# Exploring minibinder replacements against the FAT domain

The target is a focal adhesion kinase targeting (FAT) domain-containing protein.

Target sequence: FHPWIHPRPIPDPSPPPQNIGLSLRKLLGSVDHVLPDLPPSSRTEIEGTQKLLNKDLANLIGKMRLAQQNSGTSLGAEFRRQMLTASHALAVDAKNLLDAVDQAKLQ

Starting binder and first reference: SAAELQAIILGLIVLMERNGLIDPEEAREARRRVREIFADYDSDPGPYLEEFAEDNPDVTVEELEAALSDVAD

Folding the sequences together gives this model.
């Protein structure tokens, strides 16, 4: 017997519309819990990478907005390319964050 | 964890496709690239992606911007 079996609202689920942003912030916050156990130089590097990752996310969302606003035009095609490039950069920077945390733990 | 972070990024690509911002071929290619980036990690984002899809069936770009405004600025 589990509460999730009968979702209460029929017209829309109660989860907040910002679940993606909250999930990312929670994941980045879990990295914060490891920071006190790391060398100070590694903490500085990881904090900088976290800030870069947050900036990458904002940039991606900005490109998504531009692509949405210019849908169906040649400008829209360009913004779609920029949006896909931003998502790749976000993924690369996220991997670099994980690599930096893993490297710091090996010390 | 790597699986959770990968799932969030893949979920953003799913939202791009659901909102009609990219076509299915572009979405497939973008997801493939993300998985290649995380290939060094033995992670399975699948369960997190299913949870993500249940939690965000109709999230818009405007809602994402609102949720992240404090982080972006």
């Amino acid at each position: 017997f589990h509460p999730w079996i009968h979702p209460r609202p029929i017209p829309d689920p109660s989860p907040p519309p910002q679940n993606i942003g909250l999930s990312l912030r929670k994941l980045l916050g879990s990295v914060d819990h490891v920071l006190p156990d790391l060398p100070p130089s590694s903490r500085t590097e990881i904090e900088g990478t976290q800030k870069l990752l947050n900036k990458d996310l904002a940039n991606l969302i900005g490109k998504m907005r531009l692509a949405q606003q210019n849908s169906g035009t040649s400008l829209g095609a360009e913004f779609r390319r920029q949006m896909l490039t931003a998502s790749h950069a976000l993924a690369v920077d996220a991997k670099n964050l994980l690599d930096a945390v893993d490297q710091a733990k090996l010390q | 964890s790597a699986a959770e972070l990968q799932a969030i990024i893949l979920g953003l690509i799913v939202l791009m496709e659901r909102n009609g911002l990219i076509d299915p071929e572009e979405a497939r290619e973008a997801r493939r690239r993300v998985r290649e980036i995380f290939a060094d990690y033995d992670s399975d984002p699948g369960p997190y992606l299913e949870e993500f899809a249940e939690d965000n069936p109709d999230v818009t770009v405007e809602e994402l911007e609102a949720a992240l405004s404090d982080v972006a600025d």

All structures and binding effects described here are computed rather than measured.

## I8Y/V61D

Binder I8, in helix 1, rests against target S23, L24 and L27, while V61, in helix 4, meets target M64 and Q68. Is I8Y/V61D bad news for binding?

Yes, predicted binding suffers, and no reliable bound structure emerges. A bulky ring might crowd the target's leucines, or a charge might sit poorly beside its methionine.

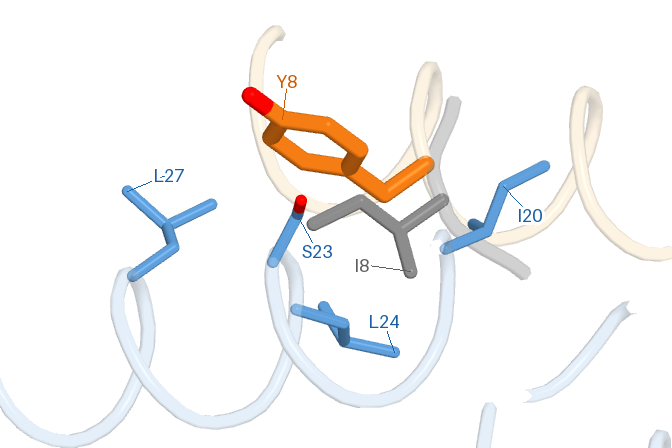
I8Y near target S23, L24 and L27, with the old side chain gray, the new one orange and target residues blue. Only one of the repeated predictions is pictured each time, with dashes for its possible hydrogen bonds; a bond that most other predictions lack is treated as absent in the text.

## M16R/E26R

Binder M16, in helix 1, touches target M64 and M83, and E26, in helix 2, touches target L84. Does M16R/E26R affect binding?

It seems to: predicted binding weakens. The binder's placement becomes uncertain. Burying arginine between methionines is plausibly costly, though the charge reversal at binder position 26 may also matter.

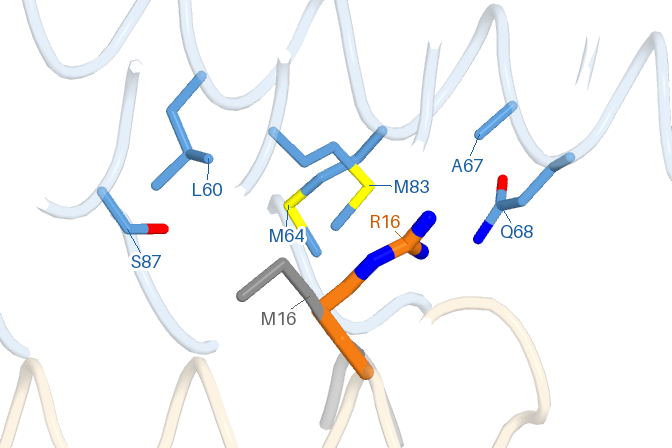
M16R near target L60, M64 and M83.

## I22Y

Binder loop residue I22 lies against target R80 and L84. Does I22Y improve binding, or is it a liability?

It is a predicted liability. The new contacts cannot be trusted, but this lone replacement suggests that the spot suits a compact aliphatic side chain better than a long, polar-tipped ring.

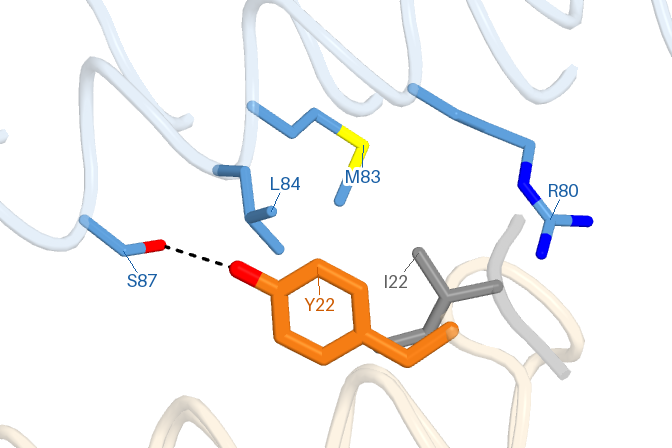
I22Y beside target R80 and L84.

## I37V/D42G

Binder I37, in helix 2, contacts target H88, A91, V92 and K95, while binder loop residue D42 has no steady partner. Does I37V/D42G hurt?

Yes, modelled binding drops, leaving the binding arrangement unclear. Valine offers less packing surface and glycine may loosen the loop, so either could be responsible.

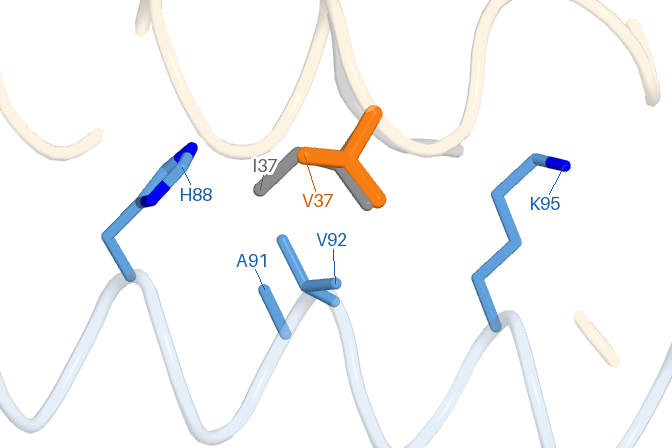
I37V among target H88, A91, V92 and K95.

## L15W/E26H

Binder L15, in helix 1, leans on target I20, and binder E26 on target L84. Does L15W/E26H make a difference?

Apparently so: binding is predicted to weaken. Tryptophan may be too large here, but without a dependable complex, crowding is only a guess, and the histidine could contribute.

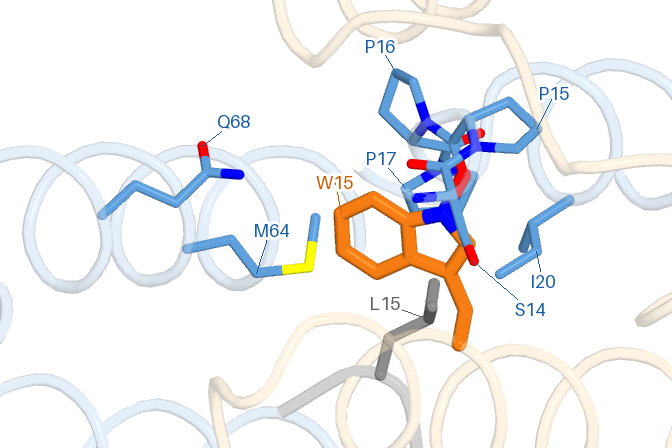
L15W near target P17, I20 and M64.

## D55S

Binder D55, in helix 3, hydrogen-bonds through its backbone to target N19. Is D55S a help or a hindrance?

Neither; it is neutral in the prediction, and the starting binder remains the reference. Serine only grazes target N19, suggesting that the hydrogen bond contributes little.

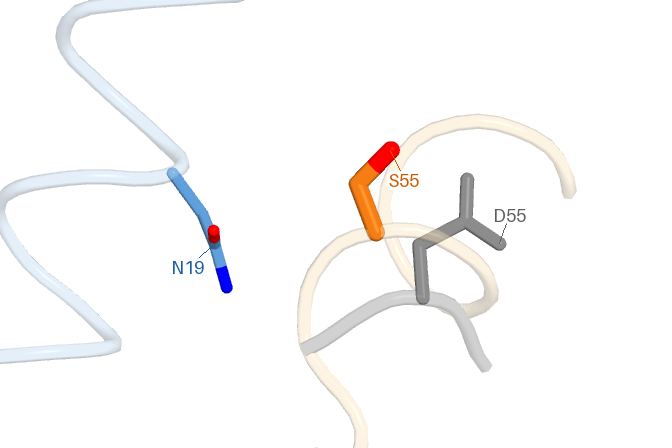
D55S beside target N19.

## V59A/A67G

Binder loop residue V59 brushes target P17, and A67, in helix 4, sits against target Q18. Is V59A/A67G bad news?

No, good news: predicted binding rises, and this design becomes the reference. Binder A59 has no steady contact, and G67 skims target Q18 and G21. Binder F38 and L68 pick up target A91 and A58, respectively, while binder L15 and N56 release target I20 and N19. Smaller residues may let the binder settle differently, though neither replacement can claim the credit alone.

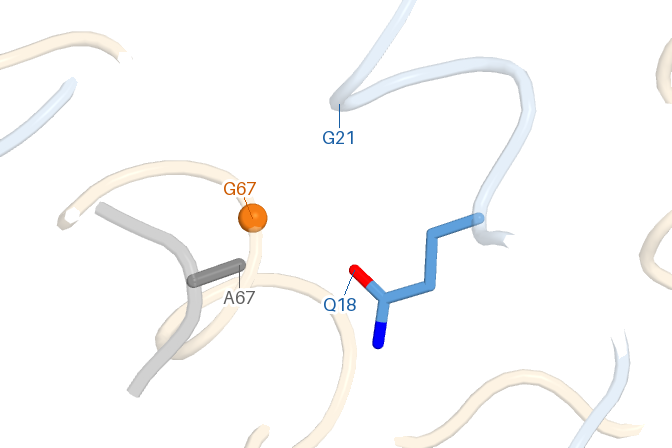
A67G beside target Q18 and G21.

## I9Y/F52A

Binder I9, in helix 1, nestles against target L90 and A91, and F52, in helix 3, covers target I20. Does I9Y/F52A change binding?

It seems to: predicted binding weakens greatly, with no convincing bound arrangement. Tyrosine may overfill one hydrophobic site while alanine leaves another underfilled.

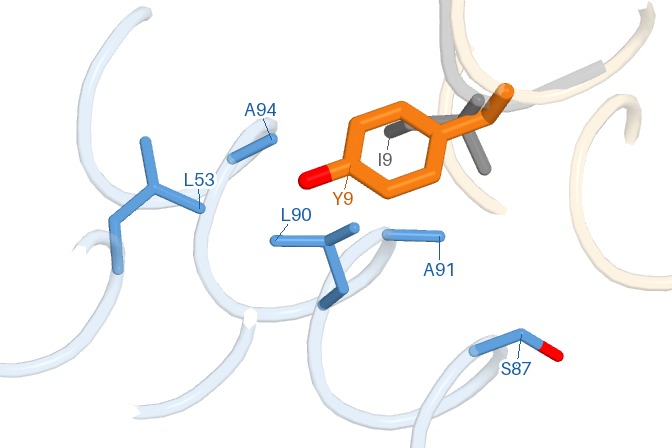
I9Y, laid onto the earlier design's pose, near target L90 and A91.

## D70I

Binder D70, in helix 4, makes only glancing contact with target R25. Is D70I an improvement or a liability?

Neither; computed binding is about the same, so D70 stays. Isoleucine just reaches target L22 and R25, and binder L68 trades target A58 for G21. The position is probably too peripheral to reward a hydrophobic side chain.

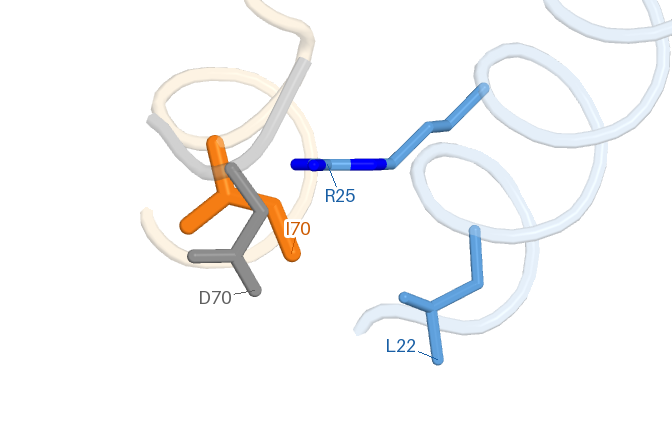
D70I near target L22 and R25.

## L5I/L12W

In binder helix 1, L5 touches target L27, A94 and L98, and L12 touches target L60. Does L5I/L12W spell trouble?

Yes, predicted binding suffers, and the binder cannot be placed with confidence. Tryptophan may not fit at position 12, or isoleucine, which branches close to the backbone, may suit the helix less well than leucine.

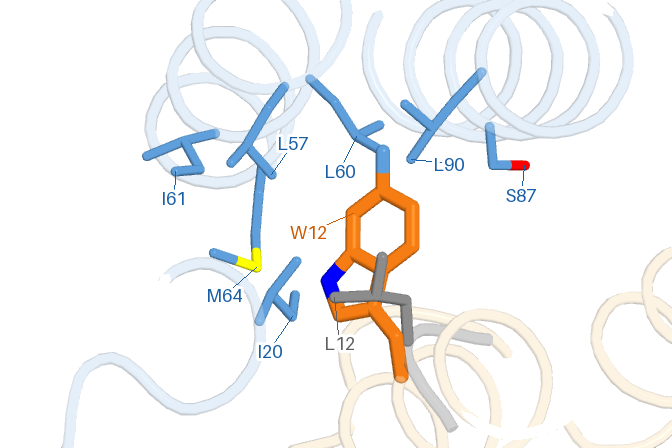
L12W among target L57, L60, I61 and M64.

## L5W/I37D

Binder L5 meets target L27, A94 and L98, while binder I37 now meets target A91, V92 and K95. Does L5W/I37D affect binding?

It doesn't appear to in the prediction, and neither replacement is kept. Tryptophan retains leucine's partners and adds target L24, L28 and L53. Aspartate exchanges isoleucine's packing for a hydrogen bond to target H88. Elsewhere, binder I8 gains packing while L12 and L64 lose some, so gains and losses may cancel.

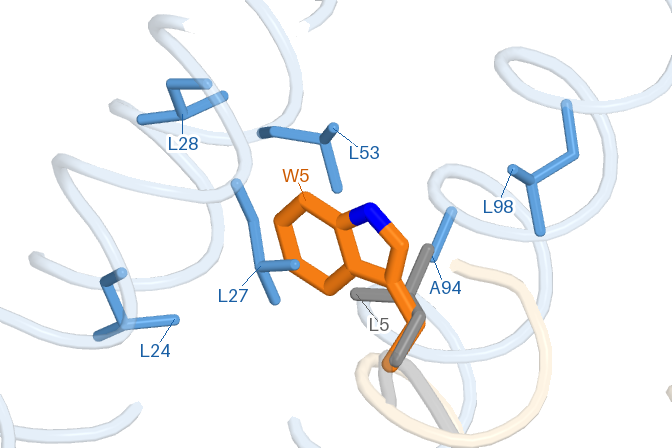
L5W among target L24, L27, L28, L53 and L98.

## S1M/L12M

At the binder's tip, S1 lightly touches target L27 and L98, while binder L12 rests on target L60. Does S1M/L12M improve binding or impair it?

It greatly improves predicted binding and becomes the reference. Binder M1 lies against target V31, L98 and V101, and binder M12 reaches target I20, L57, L60, I61 and M64. Binder A2 also gains target L98, and binder N56 hydrogen-bonds to the backbone of target I20, although binder E26 leaves target L84. Flexible, nonpolar methionine plausibly molds to both hydrophobic patches, but each replacement's share is unknown.

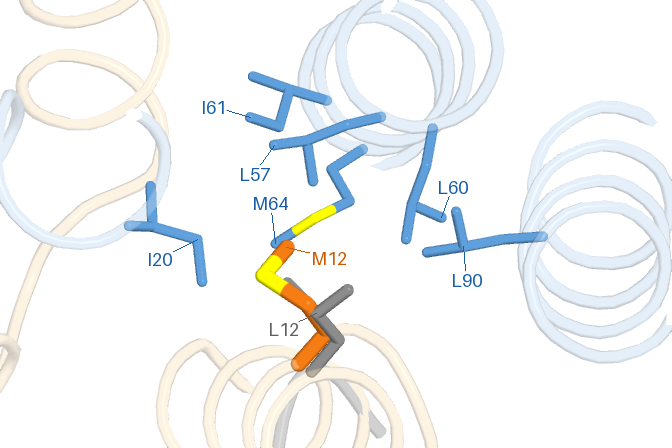
L12M among target I20, L57, L60, I61 and M64.

## E62D

Binder E62, in helix 4, has only marginal contact with target R65. Is shortening it through E62D bad for binding?

No, predicted binding rises, and D62 joins the reference. Aspartate forms a salt bridge with target R65. Since the charge is unchanged, the shorter side chain probably positions it better.

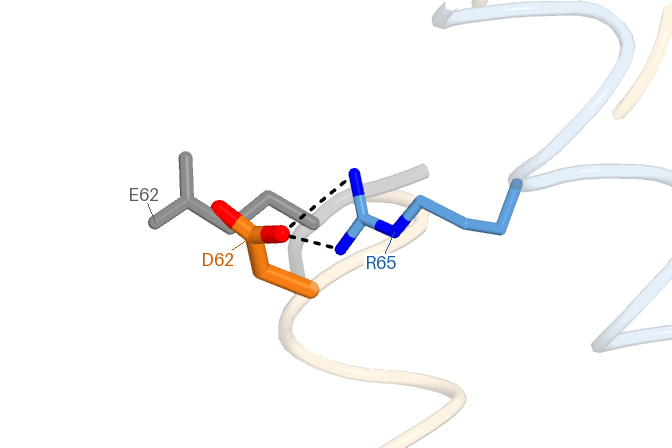
E62D beside target R65.

## E4R/E63D

Binder E4, in helix 1, lies along target L27 and S30, and E63, in helix 4, grazes target Q18 and I20. Does E4R/E63D matter?

It doesn't seem to: modelled binding holds level, and the reference stands. Arginine keeps target L27, perhaps because its nonpolar stem serves much like glutamate's, and aspartate only brushes target I20. Binder V71 shifts from target R25 to L24 and L57 without evident benefit.

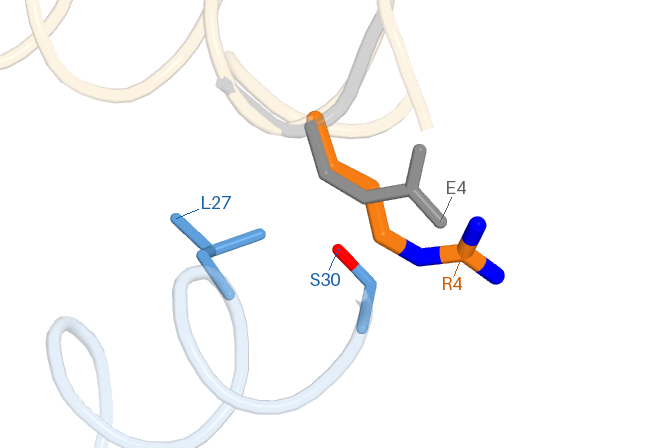
E4R beside target L27 and S30.

## M12I/D58E

In the current reference, binder M12 contacts target L57, L60 and I61, while binder loop residue D58 has no lasting contact. Is M12I/D58E an asset or a liability?

It is a predicted liability. Isoleucine touches target I20 instead of methionine's patch, and E58 remains unengaged. The salt bridge from binder E51 to target K26 also disappears. The shorter, branched isoleucine may lack the necessary reach.

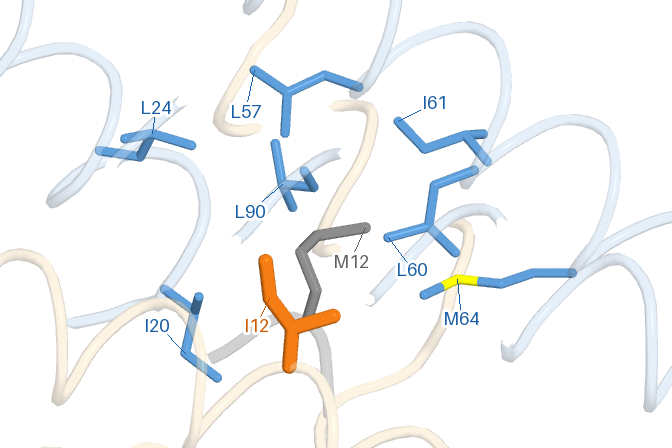
M12I near target I20, L57, L60 and I61.

## D58E

Binder D58 has no steady hold on the target. Is D58E bad news by itself?

No, the prediction is neutral, and D58 stays. Glutamate likewise finds no steady partner, though binder A66 gains target Q18. This points to M12I as the likely cause of the previous design's decline.

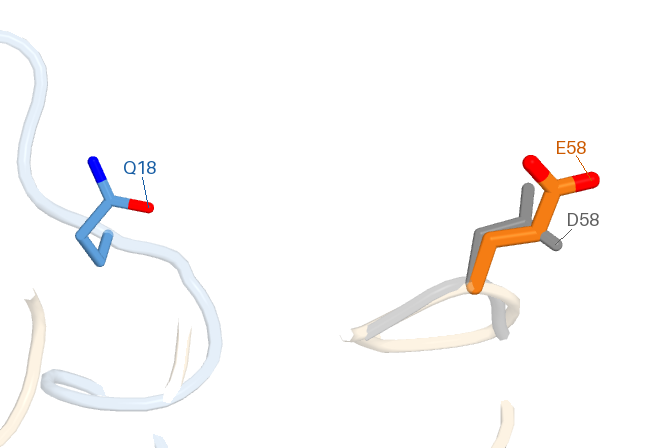
D58E with target Q18.

## D58E/E63D

Binder D58 is unengaged, and E63 only skims target Q18 and I20. Does swapping their side chains through D58E/E63D alter binding?

Apparently not: predicted binding is similar, and the reference is unchanged. Both new residues graze target Q18, probably too lightly for their length to matter. Binder D73 gains a salt bridge to target R25 as binder V71 moves to target L24.

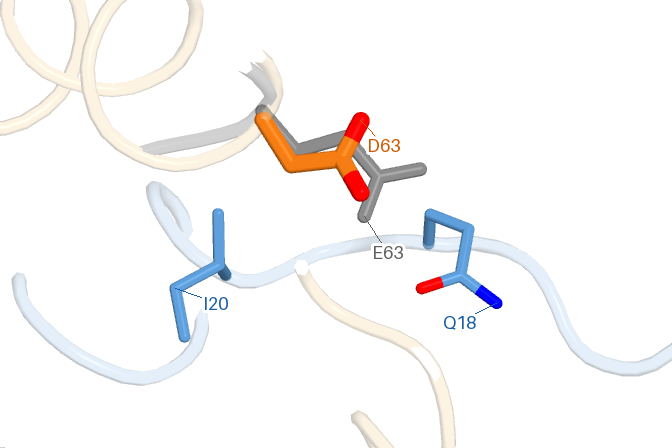
E63D near target Q18 and I20.

## G67P/D70E

In binder helix 4, G67 brushes target G21, and the backbone of D70 hydrogen-bonds to target R25. Does G67P/D70E help or harm?

It harms predicted binding severely. Proline still brushes target G21, but E70 has no stable contact. Binder E51 loses its salt bridge to target K26, and binder N56 its hydrogen bond to target I20. Proline may distort the helix and shift the binder, although its effect is not separated from that of D70E.

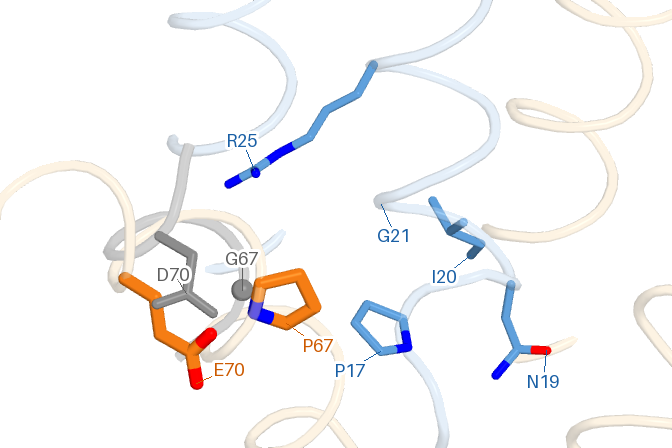
G67P/D70E near target I20, G21 and R25.

## S1M/L12M/V59A/E62D/A67G

The best design carries these replacements and is predicted to bind far better than the start, with a confidently modelled interface.

Final sequence: MAAELQAIILGMIVLMERNGLIDPEEAREARRRVREIFADYDSDPGPYLEEFAEDNPDATVDELEAGLSDVAD

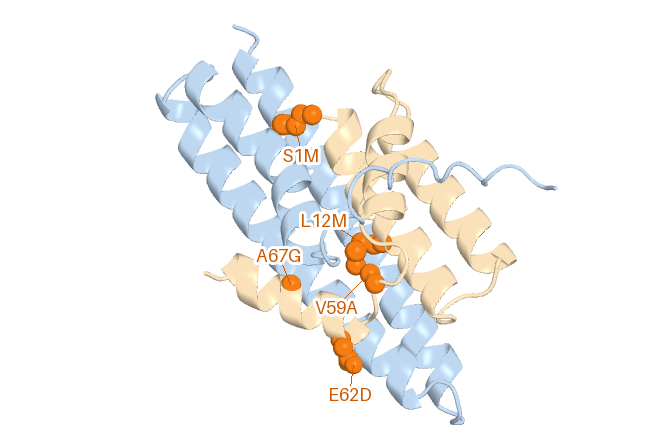
The final complex, with the target pale blue, the binder pale orange and side chains that differ from the start as orange spheres.

## What does this target want from a binder?

The predictions favor well-fitted nonpolar side chains along the target's helices. Methionines at binder positions 1 and 12, introduced together, cover the patches around target L98 and L60. Binder L5, I8, I9, M16, L21, I22, I37, F38, F52, V61, L64 and L68 extend that hydrophobic face.

Around it, the predictions favor acids that meet the target's basic residues: binder D62 and E65 with target R65, binder D40 with target K95, and binder E51 with target K26. Binder Y41 and N56 add hydrogen bonds, and small residues at binder positions 59 and 67 are favored as a pair.

The predictions argue against tyrosine at binder position 22 and probably isoleucine at 12. Paired replacements also suggest avoiding large rings at 8, 9, 12 and 15, charges at 16 and 61, alanine at 52 and proline at 67. Bulk can be tolerated, as with tryptophan at 5 alongside I37D, while the replacements at peripheral positions 4, 55, 58 and 63 bring no predicted gain.